Side-chain swaps in a nanobody against serine acetyltransferase

The target is a bacterial serine acetyltransferase, or possibly one domain of it. The site is a patch of loops in which hydrophobic side chains lie among glycines and charged residues.

Target sequence: MSTNLGFTIPRHVFGPGLSIAHWGSIVVHPDVRVGKNCRIHSAVNIGVFNEKCPIIGDNVYIAPGAKLFGGIIIGNNVTIGANAVVNKDVPSNVTVGGIPAKIISENNSSGLIVKGYERACRK

Starting nanobody (VHH) sequence: EVQLVESGGGLVQAGGSLRLSCVASGIKDRSYATAWYRQPPGNERDWVATIKKKMTLYADSVKGRFTVSRDNAKNTLYLQMNSLEPEDTATYYCWDSYYQIWGQGTLVTVSS

This is the structural model for those sequences.
């Protein structure tokens, strides 16, 4: 069963500063590695394909419904658009979208992520 | 049998440089990411740098000081470490994403 991961977000996948919009609808394979300050929304799947998992950099924004699969690298400061299907490497400092995802702008994620420091100051 | 063996660690004074090597044996497909991690004494293992083909990524703490590279003919991953600081003291590990394996590590000690 492809959804038999046992955990929505395993403890060792994400670096510090993770921001989660909604629990329970996010499925991440335990072999995925994600850097710091990731912001992730509902209905996101980050999983294995051909026994390989994504490696995701720092400050990545992952919009609702995005699907990331296989032995790909997602660079730093990337924005992944809603419902995008990402199956190829993504360079740093771009926005990708679509099915399959393609670079749609050179805008980075700086306006979309919540850094850990700023998050710690909220109630 | 697939193995990763790190070397090049040692004692170095602050401001100095070291070059770490990670020799991979039994690995023929180099299209997948490989990375360096480090574990400071008494702390968790921290990500340092990743390389896949031409794409490189670095942790903020090492940007501009460390350079990761790979020589596919020698099946060797390198980490060039410049401007070393005492905070860089750690056991450095290489990691292969395809086989999900770690090397045994090489100790780097940076003295002030």
């Amino acid at each position: 069963m492809s959804t038999n991961l046992g955990f929505t977000i395993p403890r060792h996948v994400f670096g510090p500063g993770l921001s989660i919009a909604h629990w329970g609808s996010i499925v991440v394979h335990p072999d995925v590695r994600v850097g710091k300050n990731c912001r992730i929304h509902s209905a996101v799947n980050i999983g294995v394909f051909n026994e390989k998992c994504p490696i995701i950099g720092d400050n990545v924004y992952i919009a609702p419904g995005a699907k990331l699969f296989g032995g790909i690298i997602i660079g730093n400061n990337v924005t992944i658009g809603a419902n995008a299907v990402v199956n190829k490497d993504v360079p740093s400092n771009v926005t990708v979208g679509g099915i399959p995802a393609k670079i749609i702008s050179e805008n980075n994620s700086s306006g979309l992520i919540v850094k850990g420091y700023e998050r710690a100051c909220r109630k | 049998e697939v193995q990763l063996v790190e070397s090049g660690g040692g004692l170095v004074q602050a401001g100095g440089s070291l070059r770490l090597s990670c020799v991979a044996s039994g690995i023929k497909d180099r299209s997948y990411a490989t990375a360096w991690y480090r574990q400071p004494p008494g702390n968790e293992r921290d990500w340092v740098a990743t390389i896949k083909k031409k794409m490189t990524l670095y942790a903020d703490s090492v940007k501009g000081r460390f350079t990761v590279s790979r020589d596919n003919a020698k099946n060797t991953l390198y980490l060039q470490m410049n401007s070393l600081e005492p905070e860089d003291t750690a056991t450095y590990y290489c990691w292969d994403s395809y086989y999900q394996i770690w090397g045994q590590g090489t100790l780097v000690t940076v003295s002030s």

All structures and effects on binding described here are computed, and none has been measured. Residues are numbered sequentially along each chain, not by an antibody scheme. Every swap is in the binder, and each step is compared with the parent, the best design up to that point.

Step 1. S31T changes a CDR1 serine with no lasting target contact, and Q100K changes a CDR3 glutamine that rests against target D31. Predicted binding is essentially unchanged, and the parent stays. T31 finds no steady partner, while K100 forms a salt bridge with target D31 and a hydrogen bond to the backbone of target E51. These bonds may only repay the cost of stripping water from the charged groups.

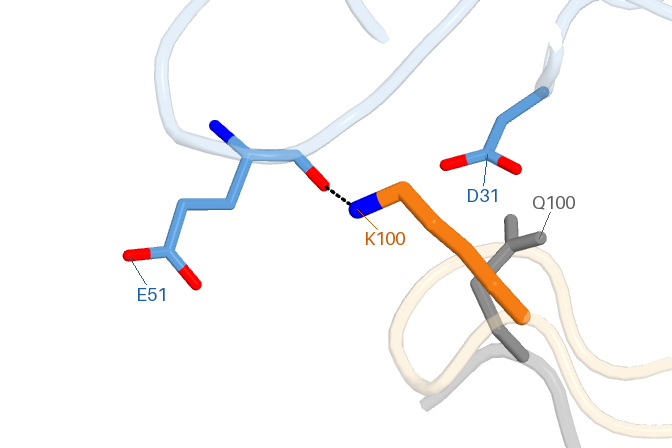
Q100K with target D31 and E51, showing the old side chain in gray, the new one in orange and target residues in blue. Dashes in these pictures mark polar contacts in a single prediction; only those that persist from model to model count as bonds in the text.

Step 2. T50D replaces a CDR2 threonine that just grazes target I73. The swap is predicted to diminish binding and is dropped. The variant cannot be placed reliably on the target, so its contacts are unknown. A carboxylate is probably costly to bury beside an isoleucine.

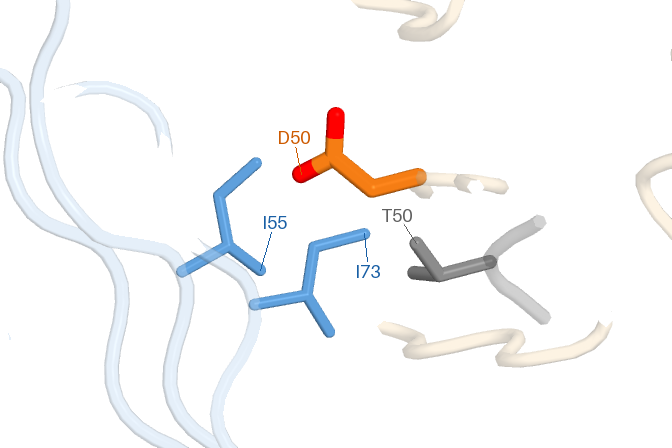
T50D with target I55 and I73.

Step 3. L57N alters a CDR2 leucine lying against target G75. The variant is expected to be a weaker binder and is set aside. No dependable bound structure emerges. Glycine leaves the target backbone open to close packing, and a small polar amide may cover it less well than leucine does.

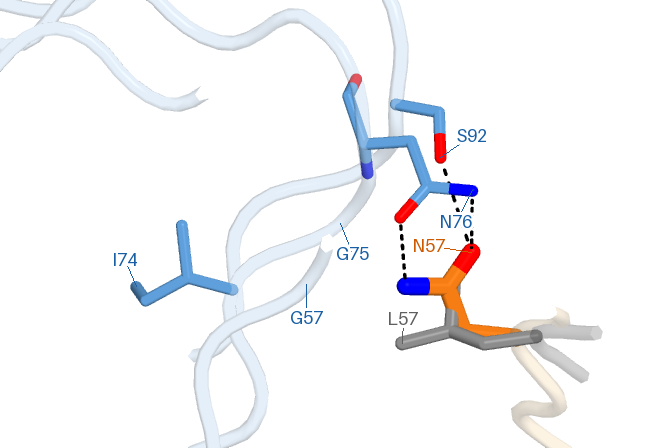
L57N with target G57, I74, G75, N76 and S92.

Step 4. M55R exchanges the CDR2 methionine that touches target I73 and P91. This is a poorer predicted binder, so methionine stays. How the variant would sit is uncertain, but a charged guanidinium group plausibly suits these nonpolar neighbors less well.

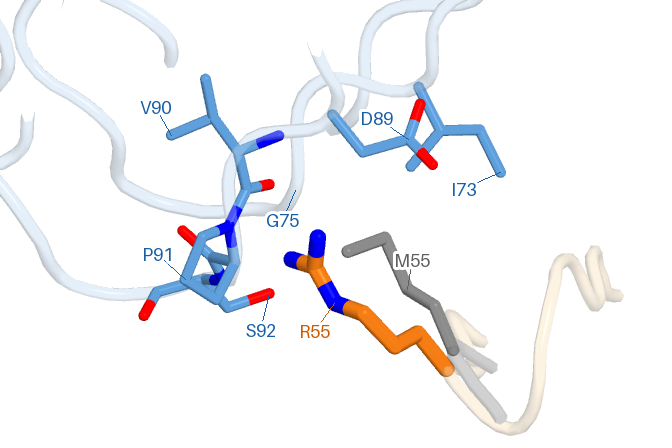
M55R, laid onto the earlier design's pose, with target I73, G75, D89, V90, P91 and S92.

Step 5. Y58F removes the hydroxyl from a CDR2 tyrosine in marginal contact with target D58 and N76. The swap is predicted to diminish binding and is not kept. The modelled complex is unreliable, and the tyrosine's faint contacts do not explain the loss.

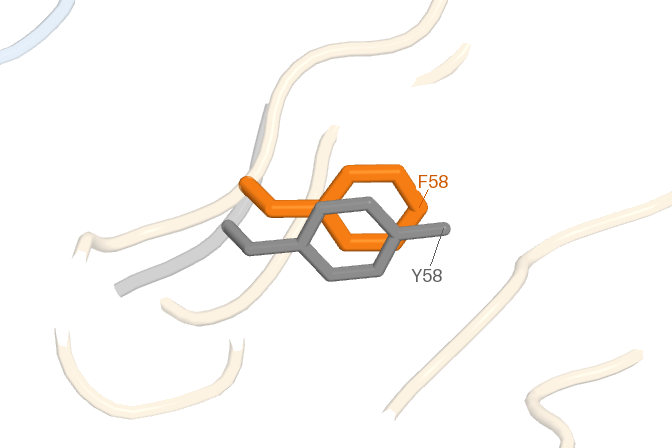
Y58F, with no target residue close enough to be drawn.

Step 6. Y58P replaces the same tyrosine at the fringe of target D58 and N76, while Q100K again replaces the glutamine against target D31. Together they are predicted to boost binding, and both enter the new parent. The backbone of P58 hydrogen-bonds to target N76, and K100 forms a salt bridge with target D31. Binder A33 shifts from target I73 to I55, framework W47 and D60 reach target G57 and N59 respectively, and binder M55 leaves target P91. Proline may steady the backbone, but it is not tested without the lysine, so the gain belongs to the pair.

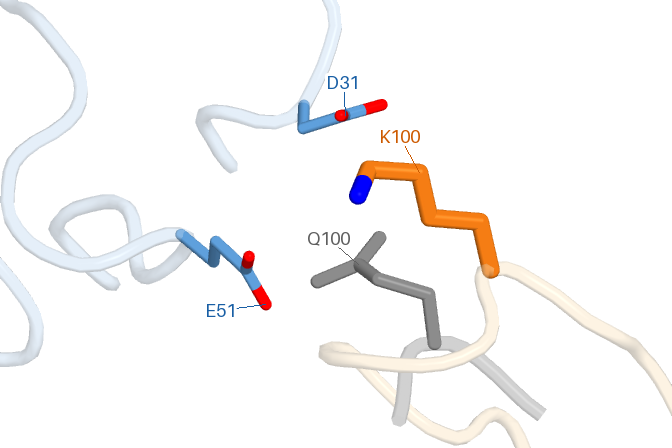
Q100K with target D31 and E51.

Step 7. L57D puts an acid in place of the leucine, which now covers target I73 and G75. The variant is expected to be a much weaker binder and is discarded. Its placement is unresolved. As with asparagine, nonpolar cover is probably lost, and burying a charge would add to the penalty.

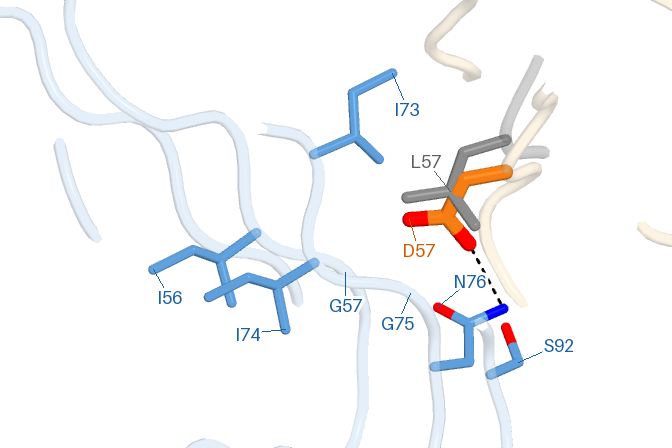
L57D with target I56, G57, I73, I74, G75, N76 and S92.

Step 8. K52I changes a CDR2 lysine that lies along target I73, hydrogen-bonds to the backbone of target G71 and forms a salt bridge with target D89. Predicted binding is sharply diminished, and the lysine is retained. No trustworthy complex results. Isoleucine offers a nonpolar surface but neither polar bond, which suggests that the lysine's reach and charged tip matter.

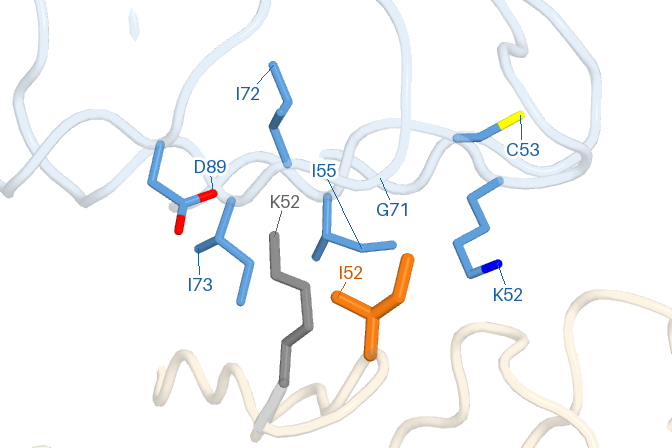
K52I with target K52, C53, I55, G71, I72, I73 and D89.

Step 9. W95E replaces a CDR3 tryptophan resting against target R33. The variant is expected to bind about as well as the parent, which stands. E95 forms a salt bridge with that arginine, while binder A33 loses contact with target I55. An ion pair and aromatic packing appear to be roughly equal ways of meeting the arginine.

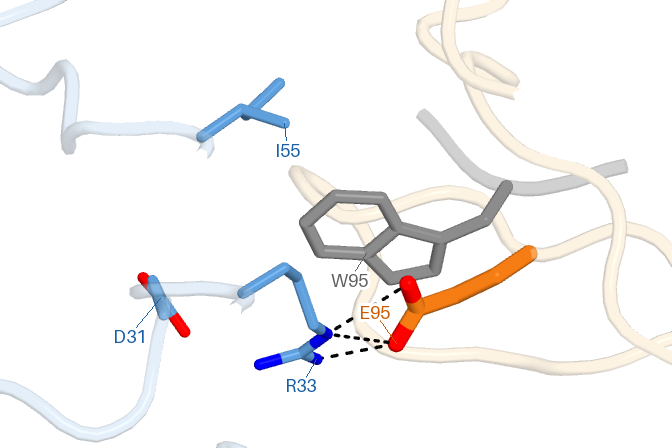
W95E with target D31, R33 and I55.

Step 10. Y32V shortens a CDR1 tyrosine that leans on target K52. Predicted binding hardly moves, and the swap is not adopted. Valine touches the same lysine, so the aromatic ring seems dispensable.

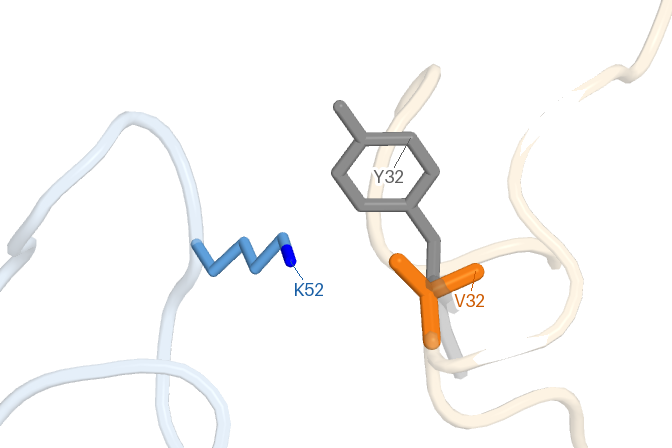
Y32V with target K52.

Step 11. S97Q lengthens a CDR3 serine that has no consistent target partner. The result is a better predicted binder and becomes the parent. Q97 hydrogen-bonds to the backbone of target C53, and binder S31 gains a hydrogen bond to target K52. Glutamine probably spans a gap that serine cannot, without bringing a charge into the interface.

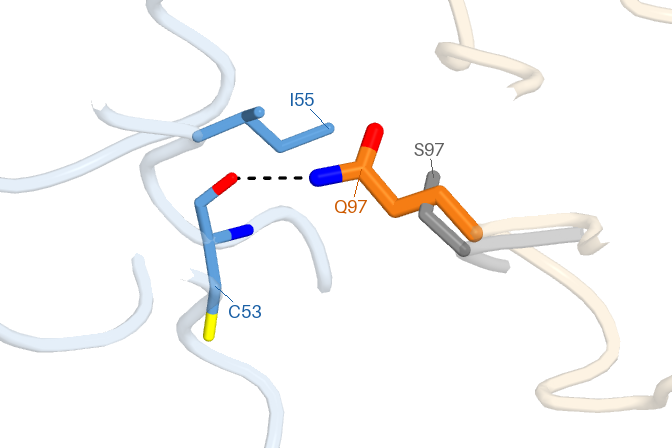
S97Q with target C53 and I55.

Step 12. T50E and L57F change two CDR2 residues, the threonine now against target I55 and the leucine over target I73 and G75. The pair is predicted to diminish binding greatly, and neither swap is kept. The variant has no credible bound arrangement. An acid near the isoleucines is a plausible cause, given T50D, but the effect of phenylalanine cannot be separated out.

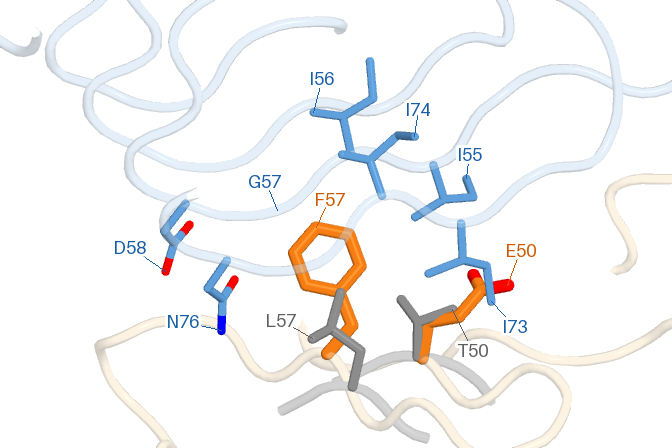
L57F and T50E with target I55, I56, G57, D58, I73, I74 and N76.

Step 13. P58L replaces the proline whose backbone bonds to target N76, and Y98F alters a CDR3 tyrosine with no stable target contact. This variant is expected to be a weaker binder, so the parent remains. L58 keeps the backbone bond, and F98 touches target K52 and bonds to it through its own backbone, although binder S31 loses its bond to that lysine. The contacts give no clear explanation. Losing proline's rigidity is one possibility, but neither swap is tested alone.

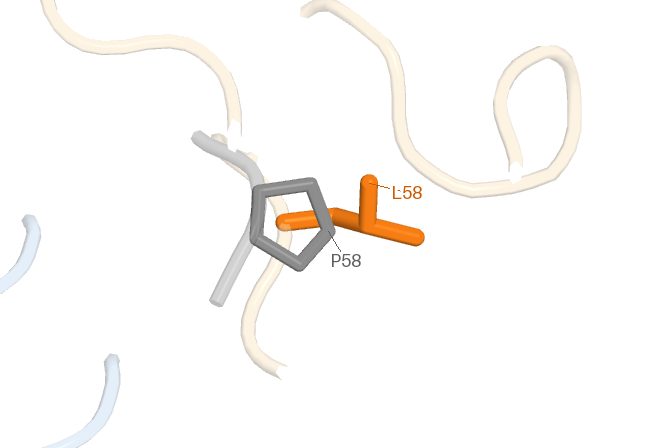
P58L, with no target residue near enough to be shown.

Step 14. Y32F and A33F change neighbors in CDR1, the tyrosine on target K52 and an alanine that only brushes target I55. The variant is a comparable predicted binder and is not carried forward. F32 stays on the lysine, and F33 spreads across target I55, G71, I72 and I73. Binder S31 loses its hydrogen bond and binder W95 its contact with target I55, which may offset the added packing.

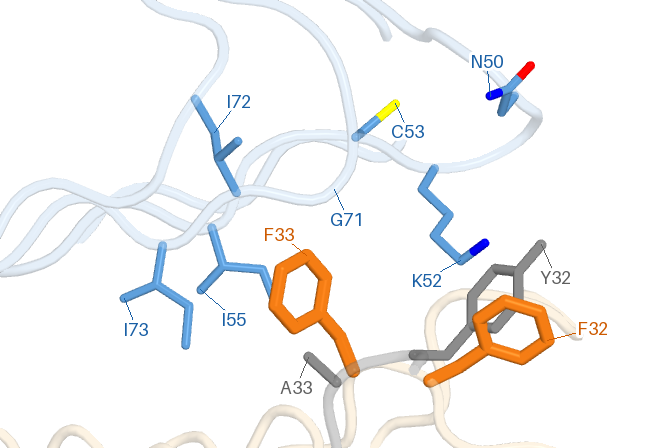
A33F and Y32F with target N50, K52, C53, I55, G71, I72 and I73.

Step 15. M55F replaces the methionine, now in contact with target I73 and D89. The swap is predicted to leave binding much as it is, and the parent is unchanged. F55 touches target I73 but not D89. Set beside M55R, this suggests that nonpolar character matters more here than exact shape.

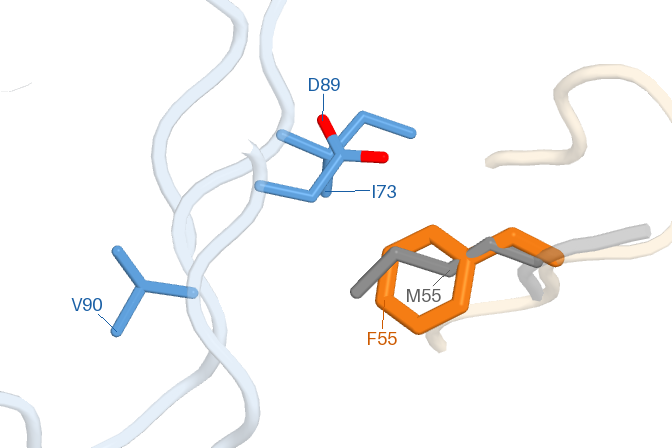
M55F with target I73, D89 and V90.

Step 16. Y32N puts an amide in place of the tyrosine beside target K52. No appreciable change in binding is expected, and tyrosine stays. N32 hydrogen-bonds to the lysine as binder S31 lets go of it, so one bond may simply replace another. Binder L57 moves from target I73 toward N76, and binder Q97 gains contact with target K52 and I55.

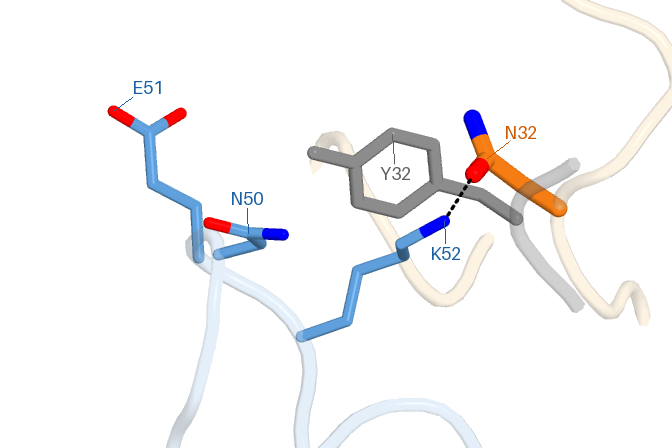
Y32N with target N50, E51 and K52.

Step 17. Y98A trims away the CDR3 tyrosine that lacks a steady partner. Predicted binding stays level, and the swap is not taken up. Alanine makes no lasting contact either, consistent with this side chain contributing little in the present parent.

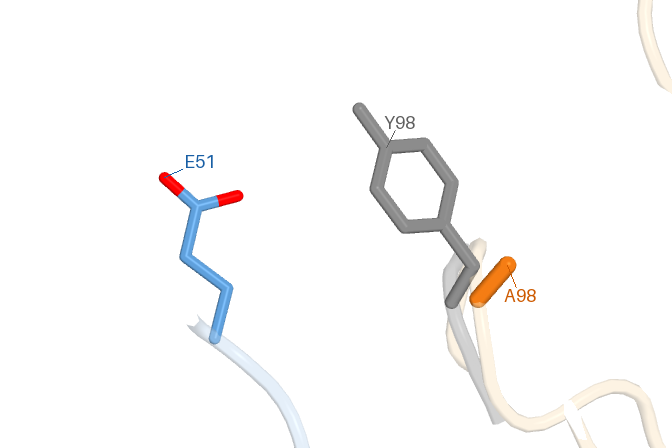
Y98A with target E51.

Step 18. L57Y exchanges the leucine over target I73 and G75 for tyrosine. The variant is expected to be a stronger binder and takes over as parent. Y57 covers the same residues, while binder A33 and T50 gain contact with target I73 and binder K52 adds packing against target D89. Binder M55 loses its contacts with I73 and D89 of the target, and binder S31 loses its hydrogen bond. A broad ring may fit this surface better than leucine, which would also point to the acid as the difficulty in step 12.

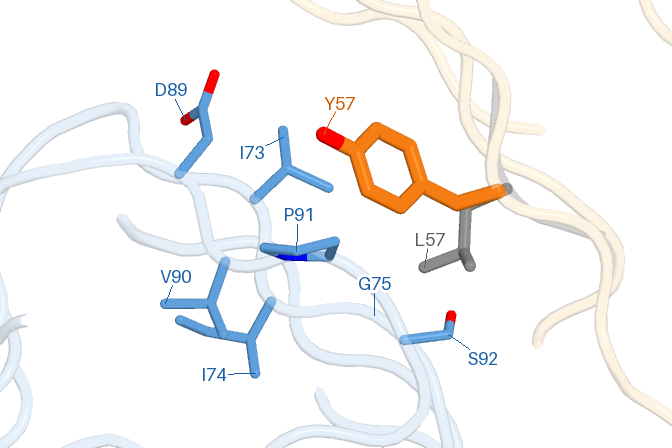
L57Y with target I73, I74, G75, D89, V90, P91 and S92.

Step 19. Y32G removes the side chain of the CDR1 tyrosine, which by now only skims target K52. The swap is predicted to boost binding and is kept. G32 is just as marginal a contact, but binder S31 regains its hydrogen bond to that lysine and binder Y98 meets target E51. Valine and asparagine brought no gain in earlier parents, so the benefit may come from glycine's backbone freedom, letting nearby residues settle.

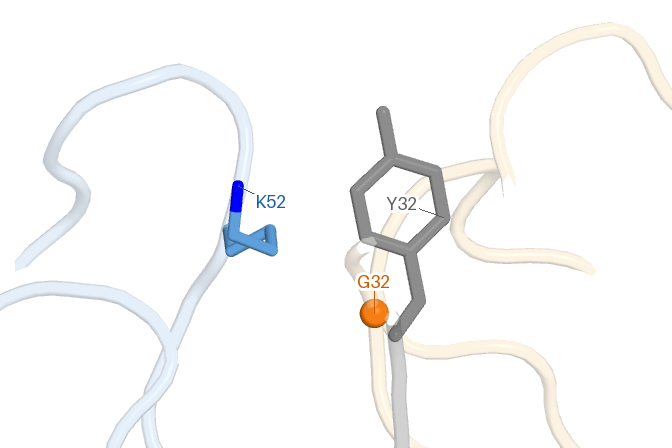
Y32G with target K52.

The best design overall carries Y32G, L57Y, Y58P, S97Q and Q100K. It is a far better predicted binder than the starting nanobody, and its interface is modelled with confidence.

Final sequence: EVQLVESGGGLVQAGGSLRLSCVASGIKDRSGATAWYRQPPGNERDWVATIKKKMTYPADSVKGRFTVSRDNAKNTLYLQMNSLEPEDTATYYCWDQYYKIWGQGTLVTVSS

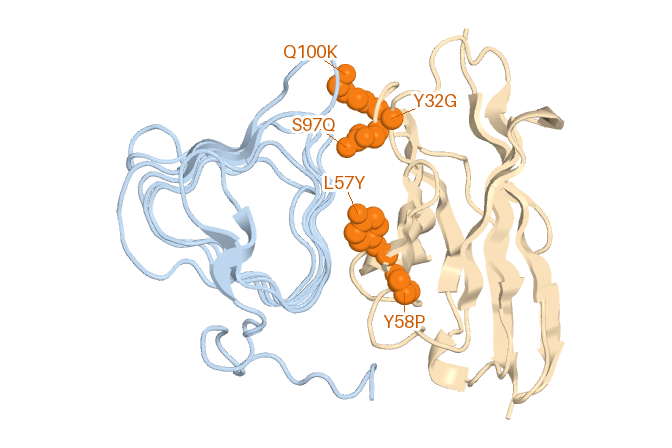
The whole final complex, with the target in pale blue, the binder in pale orange and side chains that differ from the start as orange spheres.

The predictions favor uncharged cover for target I55, I73 and G75, supplied by binder A33, T50 and especially Y57. Beside this patch they favor a lysine at binder position 52, long enough to cross target I73 and bond with G71 and D89. Glutamine at binder position 97 reaches the backbone of target C53 and G71. Proline at binder position 58, bonded to target N76, and lysine at 100, against target D31 and paired with E51 in the final model, are favored as a combination. Glycine is preferred at binder position 32, while position 95 accepts tryptophan or glutamate opposite target R33. Framework Y37 and W102 also meet that arginine, and framework W47 and D60 extend the interface to target N76 and N77.

The predictions disfavor acids at binder positions 50 and 57, asparagine at 57, arginine at 55, phenylalanine at 58 and replacing the lysine at 52 with isoleucine. An added salt bridge or a larger side chain is not enough by itself to improve predicted binding.